# Redesigning a nanobody against a peroxiredoxin

The target is a thioredoxin-dependent peroxiredoxin from Planctomycetota: MASLQVGDLVPDLSGTDQSGRTVRLSDFRGQCVVLFFYPKNNTPVCTQEACRFRDLHEEFVEENTVVIGVSGDSEASHQQFADKQRLPYVLISDSAGTWRGAFGVPRMLALFPGRVTYVVDPEGRIRHITNSAMNAQRHVDEAREAVRAIRGQAGG

The starting nanobody, numbered sequentially along its chain: QVQLQESGGGLVQAGGSLRLSCAASGRITFISRMGWYRQAPGKERELVATILYSGRTKYADSVRGRFTIARDNAKNTVYLQMNSLNPEDTAVYYCNARAVYNYYRDSIDYWGQGTQVTVSS

Predicted structure:
């Protein structure tokens, strides 16, 4: 399946968050979405990435932006991870790989789940993609910059 | 439920300093913003300063340069260092904390009971 690119419309996927609630991507039309795919809960880079997104939570809220994390971990694992790290945003359980497959998320070294962040505009189109296996801060910095650029074009 | 406990208020001479602190306790998930508001006799409650989890701050013009807000995220505690106090700073100071629940969509503002600051001339 081909990877989604900047300019592509994100597919209307639904999944289950850490509280067992159904989340659909189309529910967020009208807002920016930062959708970050990460390999696995409770590992060092993934934890750093998740916590850095948490630290900027209110800044994303100020820009009318929702943060969503996606990994193949179970709902229970996501709940434990979010409780432990005090994560205030949605974590989607992609245990079947449906979300990764629909986005065509590139793998690390062709073998492992990749670390890729998509910034989606209010019309549902991808405006920025960060692909970095080891640099958690880059994912967060680039997402913040991309969201600000989208909101600044709308004239704030 | 989150409970806020303020401390550090009192009587001080003009030109003096006070440090307020406020600790959050209870069922705490994530406190995205903490801050201080004040209400002087006969006036509406007004913002003094806020600080986000990220460390970004905002100050009322009347206190800029004299007051400093800081927070300790590990202790869920916010501080207000008040320097160069004048009688116009006399007010009840209220701690505020915004707690986030249910994956970002539900937020609740909690308020402390308030602590009196009195600046004599």
């Amino acid at each position: 399946m081909a990877s989604l690119q900047v300019g592509d419309l994100v597919p209307d996927l639904s999944g289950t968050d850490q509280s067992g609630r159904t989340v659909r991507l189309s529910d967020f039309r009208g807002q920016c979405v930062v959708l970050f795919f990460y390999p696995k809960n409770n590992t060092p880079v993934c934890t750093q990435e998740a916590c850095r997104f948490r630290d900027l939570h209110e800044e994303f809220v100020e820009e009318n932006t929702v943060v969503i994390g996606v990994s193949g971990d179970s709902e229970a694992s996501h709940q434990q991870f979010a409780d432990k790290q005090r994560l205030p945003y949605v974590l989607i359980s992609d245990s079947a790989g449906t979300w990764r497959g629909a986005f065509g998320v590139p793998r690390m070294l062709a073998l492992f789940p990749g670390r890729v962040t998509y910034v989606v505009d209010p019309e549902g189109r991808i405006r920025h993609i960060t692909n970095s296996a080891m640099n958690a801060q880059r994912h967060v910095d680039e997402a913040r910059e991309a969201v600000r650029a989208i909101r600044g074009q709308a004239g704030g | 439920q989150v409970q806020l406990q303020e401390s550090g208020g009192g009587l001080v001479q003009a030109g003096g300093s006070l440090r307020l602190s406020c600790a959050a306790s209870g069922r705490i998930t994530f406190i995205s913003r903490m801050g201080w508001y004040r209400q002087a006799p006969g006036k509406e409650r007004e913002l003094v300063a806020t600080i986000l989890y990220s460390g970004r701050t905002k100050y009322a013009d009347s206190v800029r340069g004299r007051f400093t807000i800081a927070r300790d995220n590990a202790k869920n505690t916010v501080y207000l260092q008040m320097n160069s106090l004048n009688p116009e700073d006399t007010a009840v100071y209220y701690c505020n904390a915004r707690a986030v629940y249910n994956y970002y969509r539900d937020s609740i503002d909690y308020w402390g009971q308030g602590t009196q600051v009195t600046v004599s001339s």

All structures and binding outcomes here are computed, not measured in the laboratory.

## Round 1: R98L

Problem: The nanobody's Arg98, in CDR3, forms a salt bridge with target Glu58. Before R98L goes on the order sheet, is it predicted to hurt binding?

Solution: Yes, badly. The variant has no reliable pose, probably because leucine cannot pair with the acid. The starting sequence remains the working design.

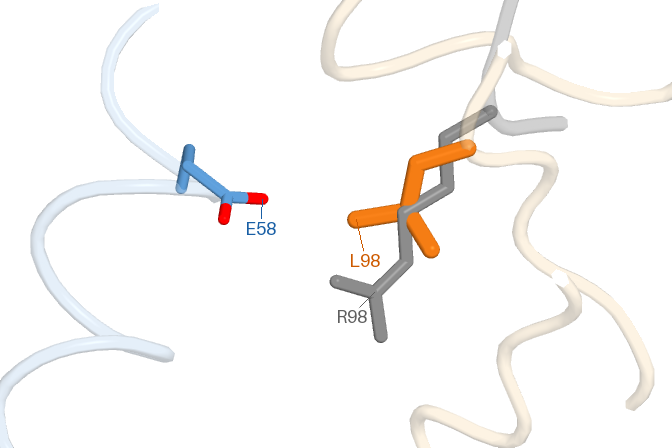
R98L by target Glu58, with the old side chain gray, the new one orange and the target blue. These views use one predicted model apiece and draw its polar contacts as dashes; the discussion ignores those that don't recur across predictions.

## Round 2: F30E/L52K

Problem: Phe30 in CDR1 rests against target Arg54, His57 and Pro88, while Leu52 in CDR2 touches target Glu58. Would F30E/L52K help or hurt the modelled interaction?

Solution: Hurt, severely, leaving no dependable pose. The new charges look complementary to Arg54 and Glu58, but may not make up for lost nonpolar packing.

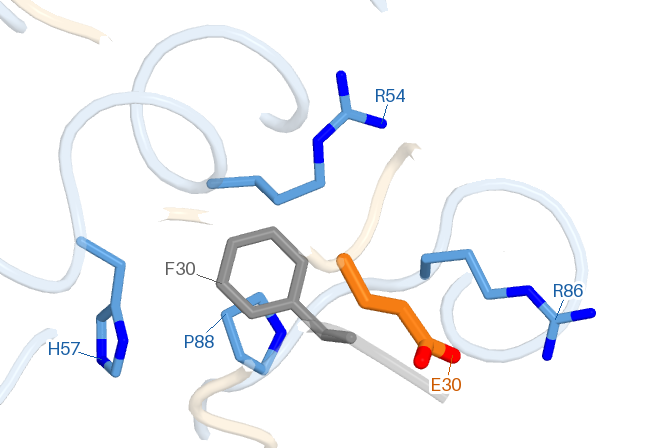
F30E with target Arg54, His57, Arg86 and Pro88.

## Round 3: F30I/L52G

Problem: Is it true that F30I/L52G, at the same two contact sites, would leave predicted binding unaffected?

Solution: No, it drops sharply, and the placement is uncertain. Branched isoleucine may fit poorly, or glycine may leave a gap beside target Glu58.

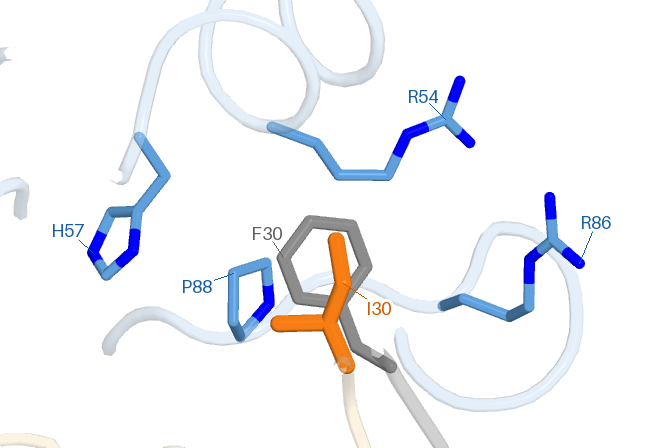
F30I with target Arg54, His57, Arg86 and Pro88.

## Round 4: F30N

Problem: Now only Phe30, the partner of target Arg54, His57 and Pro88, changes. Does F30N lose predicted affinity?

Solution: Yes, a great deal, and no convincing complex forms. This isolates position 30 and suggests that a small polar amide cannot replace its hydrophobic bulk.

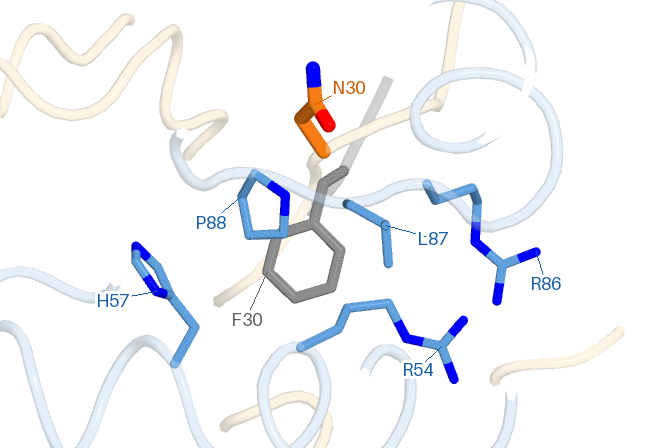
F30N with target Arg54, His57, Arg86, Leu87 and Pro88.

## Round 5: T29V/F30W

Problem: Thr29 in CDR1 only grazes target Arg86, next to the closely packed Phe30. Before ordering T29V/F30W, should we expect it to hurt binding?

Solution: Yes, predicted binding suffers greatly, with no reliable pose. Tryptophan may be too large, though valine could share the blame.

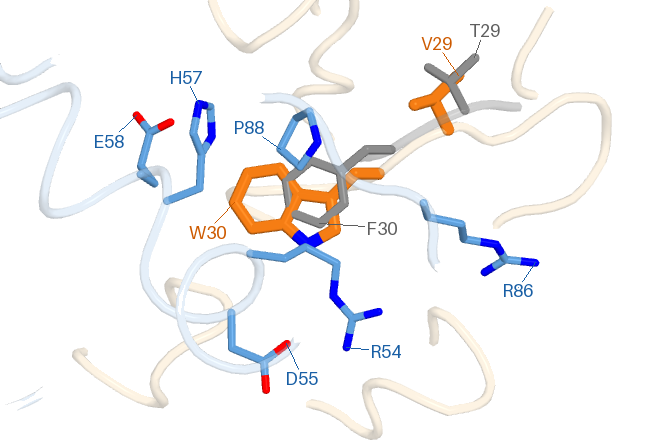
T29V/F30W with target Arg54, His57, Arg86 and Pro88.

## Round 6: F30R/Y53E/N102M

Problem: Besides Phe30, this round changes CDR2's Tyr53, which lies against target Arg54 and Asp55, and CDR3's Asn102, which brushes target Arg21. Would F30R/Y53E/N102M help or hurt predicted binding?

Solution: Hurt, heavily, and the pose is unresolved. Like charges may clash, Arg30 with target Arg54 and Glu53 with target Asp55. The working design is still the starting one.

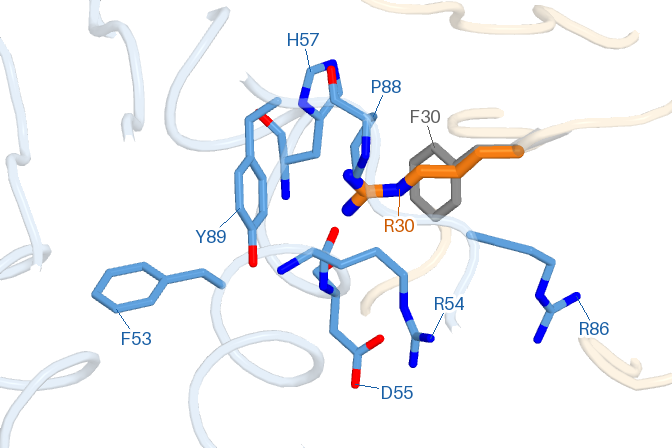
F30R, laid onto the earlier design's pose, with target Arg54, His57 and Pro88.

## Round 7: R56K

Problem: Arg56 in CDR2 packs and pairs with target Glu59, but sits near the positive target Arg148. Would R56K leave predicted binding unaffected?

Solution: No, it rises. Lys56 bridges to target Glu62 instead, while Tyr53 loses touch with target Arg54. The new pairing, or less repulsion from Arg148, may explain the gain. R56K enters the working design.

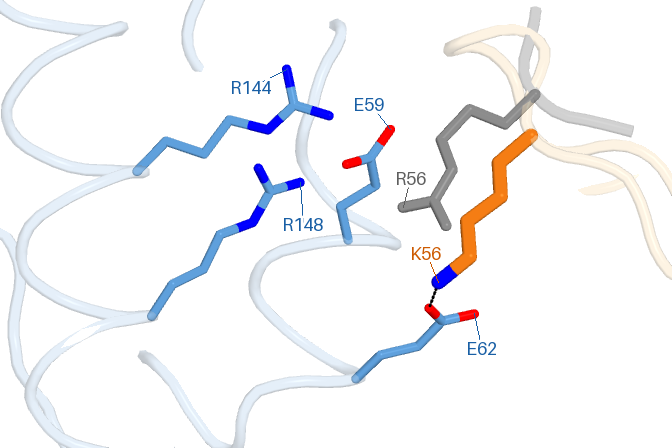
R56K with target Glu59, Glu62, Arg144 and Arg148.

## Round 8: S32Y

Problem: Ser32 in CDR1 sits against target Glu58 and hydrogen-bonds to it. Does S32Y lose computed affinity?

Solution: Yes, drastically, with no trustworthy pose. Tyrosine keeps a hydroxyl, but its ring probably carries it too far and crowds the helix. Ser32 stays.

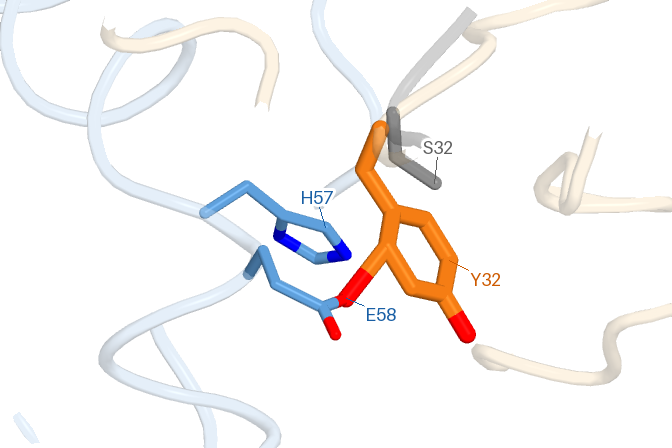
S32Y with target His57 and Glu58.

## Round 9: T29F/F30L

Problem: Thr29 hardly reaches target Arg86, while Phe30 covers target Arg54, His57 and Pro88. Before T29F/F30L is ordered, does the prediction say it hurts binding?

Solution: No, it helps. Phe29 lies along the target's Arg86, Leu87 and Pro88 loop, Leu30 keeps Arg54 and Pro88, and Ser54 gains a backbone hydrogen bond with target Asp55. Broader hydrophobic coverage probably outweighs losing His57. Both replacements join the working design.

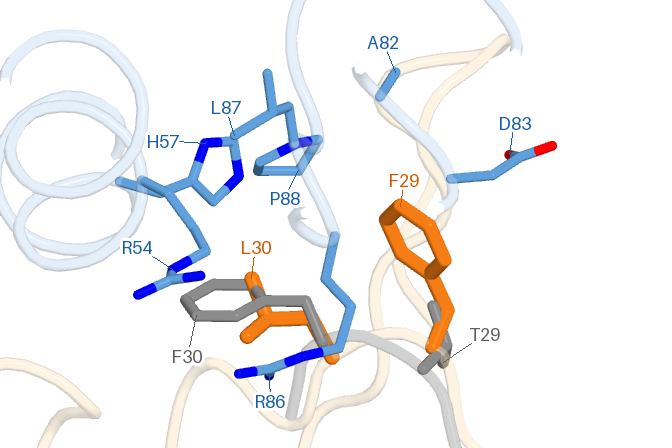
T29F/F30L with target Arg54, His57, Arg86, Leu87 and Pro88.

## Round 10: Y53I/S54R/Y104F

Problem: Tyr53 now touches target Asp55 and hydrogen-bonds to target Arg86. Ser54 bonds to target Asp55 and Glu59 and contacts Leu56, while Tyr104 in CDR3 leans on target Arg21. Would Y53I/S54R/Y104F help or hurt modelled binding?

Solution: Hurt, greatly, and no credible pose emerges. Three hydroxyls disappear together, so lost hydrogen bonds are a plausible cause.

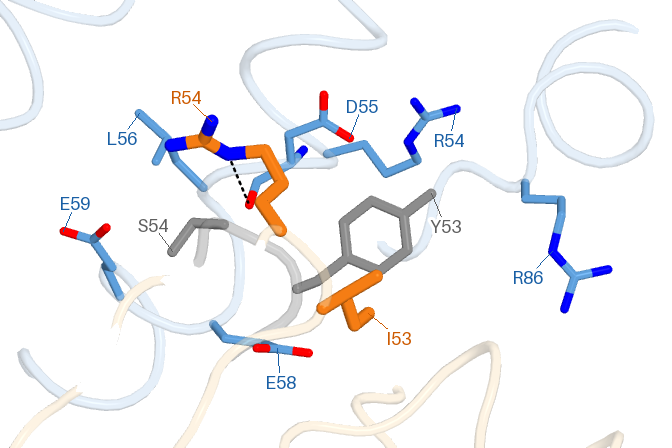
Y53I/S54R with target Asp55, Leu56, Glu59 and Arg86.

## Round 11: S32G/Y53F/S54R

Problem: Ser32, Tyr53 and Ser54 hydrogen-bond to target Glu58, Arg86, and Asp55 and Glu59, respectively. Is it true that S32G/Y53F/S54R leaves predicted binding unaffected?

Solution: No, it falls steeply. Gly32 scarcely meets Glu58, Phe53 rests on Asp55, and the new arginine lies against Asp55 and Leu56. All those hydrogen bonds vanish and CDR1 loses target Pro88, which new CDR3 contacts apparently cannot offset. The working design is unchanged.

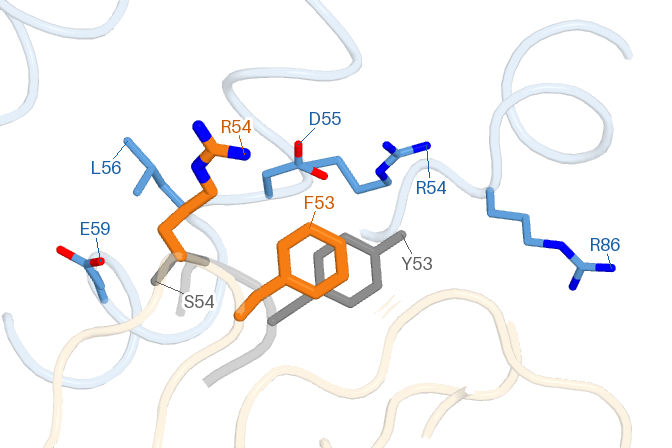
Y53F/S54R with target Asp55, Leu56, Glu59 and Arg86.

## Round 12: L30F/K56R/A99S

Problem: Leu30 contacts target Arg54 and Pro88, Lys56 touches target Glu59 and pairs with Glu62, and CDR3's Ala99 has no lasting contact. Does L30F/K56R/A99S lose predicted affinity?

Solution: No, it gains, and becomes the working design. Phe30 recovers target His57, and Arg56 keeps the Glu62 bridge despite nearing Arg148 again. Ser99 makes no stable contact, but Tyr103 gains target Ala82 and Asp83, and Tyr104 bonds to target Asp17. These additions may explain the gain, though no single replacement can be credited.

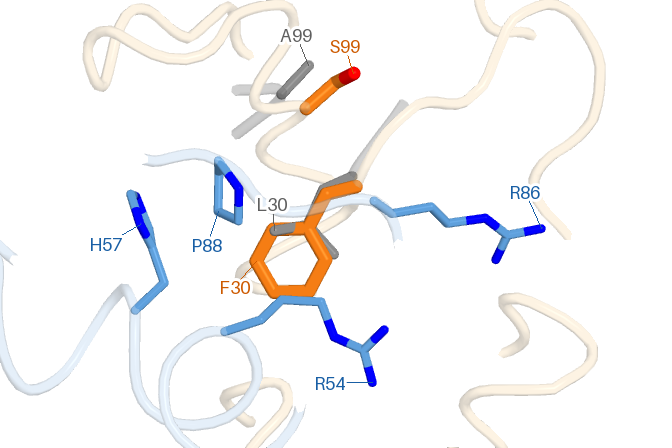
L30F/A99S with target Arg54, His57, Arg86 and Pro88.

## Round 13: Y104E

Problem: Tyr104 hydrogen-bonds to target Asp17 and Ser19 and packs against Asp17, Arg21 and Val90. Before Y104E goes on order, is it expected to hurt binding?

Solution: Yes, predicted binding suffers. Glu104 merely skims target Pro88, Tyr103 loses target Ala82 and Asp83, and Arg105 leaves target His57. The ring seems to steady CDR3, and Asp17 may repel an acid. Tyr104 stays.

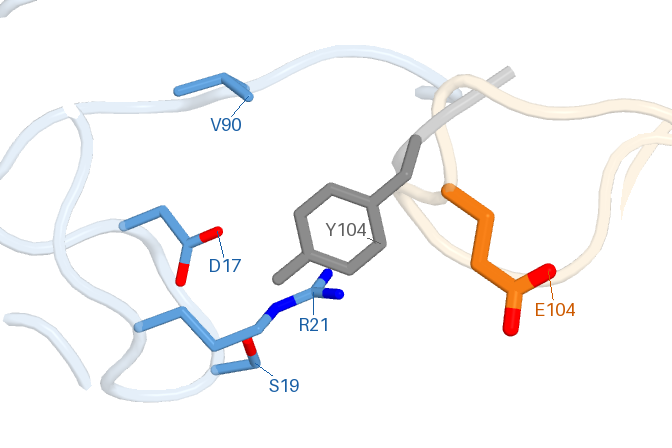
Y104E with target Asp17, Ser19, Arg21 and Val90.

## Round 14: R33H

Problem: Arg33 in CDR1, initially salt-bridged to target Glu58, now touches it only lightly. Would R33H help or hurt the computed interaction?

Solution: Hurt, substantially. His33 has no persistent contact, Phe30 loses target His57, and the hydrogen bonds from Ser32 to target Glu58 and from Ser54 to target Asp55 break. Arg33's slight contact does not explain so large a loss, though its charge may matter near this acidic helix. It stays.

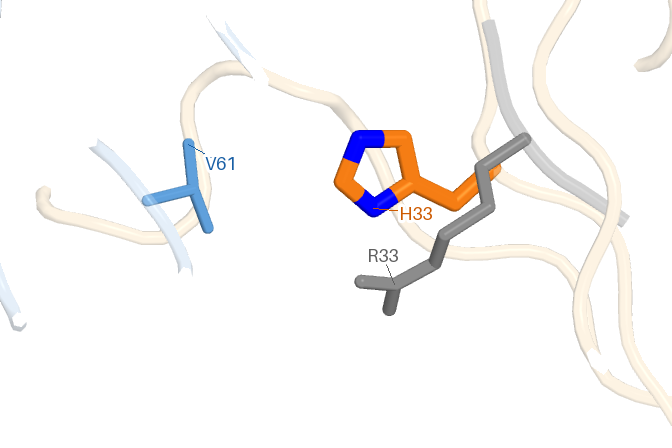
R33H with target Val61, the old binder laid onto the new pose.

## Round 15: Y103E

Problem: Tyr103 in CDR3 lies against target Gln18, Ala82 and Tyr89 and hydrogen-bonds to Asp83. Would Y103E leave predicted binding unaffected?

Solution: No, it drops. Glu103 only brushes target Ser19 and Arg21, and despite some new packing elsewhere, Phe29 loses target Pro88 and Phe30 loses target His57. Glutamate probably cannot match the ring's coverage and suits Asp83 poorly. Tyr103 stays.

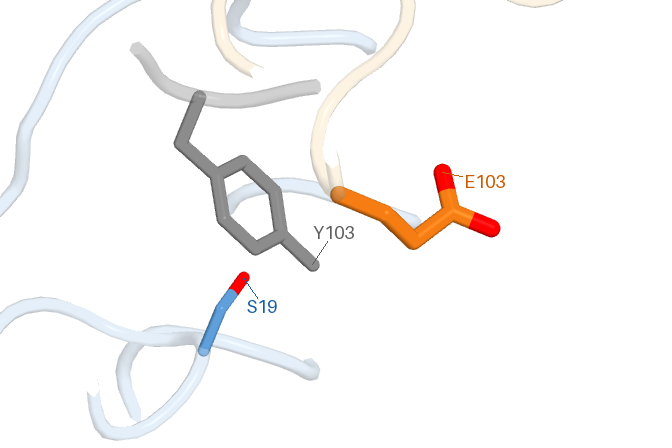
Y103E with target Ser19, the old binder laid onto the new pose.

## What the predictions favor

The best design comes from round 12: QVQLQESGGGLVQAGGSLRLSCAASGRIFFISRMGWYRQAPGKERELVATILYSGRTKYADSVRGRFTIARDNAKNTVYLQMNSLNPEDTAVYYCNARSVYNYYRDSIDYWGQGTQVTVSS

It differs from the start only by T29F/A99S, yet its predicted binding is far better and its modelled interface is confident.

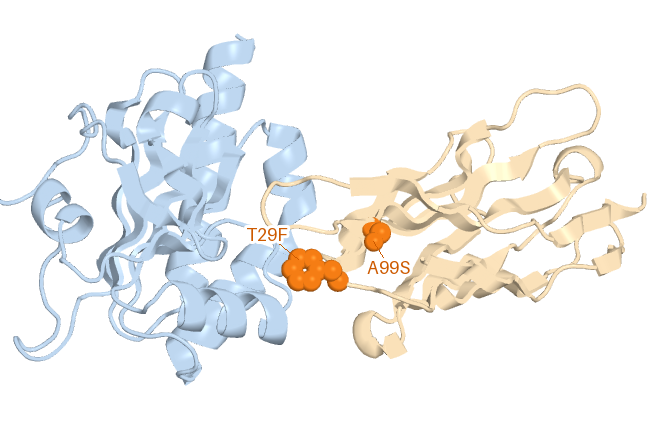
The final complex, with the target pale blue, the binder pale orange and side chains that differ from the start as orange spheres.

The predictions favor hydrophobic cover over target Arg54, His57 and the Arg86 to Pro88 loop. Phenylalanines at binder positions 29 and 30 provide it, and leucine also serves at 30 alongside Phe29.

Along the target's acidic helix, they favor positive charges and small hydrogen-bonding side chains: binder Arg98 and Ser32 at Glu58 with Arg33 nearby, Ser54 at Asp55 and Glu59, and arginine or lysine at 56 for Glu62. Binder Leu52 and Tyr53 add packing there. In CDR3, Tyr103 and Tyr104 combine broad rings with hydrogen bonds to target Asp83, Asp17 and Ser19.

The clearest things to avoid are leucine at binder position 98, asparagine at 30, tyrosine at 32, histidine at 33 and glutamate at 103 or 104. Charges at 30 and replacements at 52, 53 or 54 also fare badly, but that evidence comes only from combinations.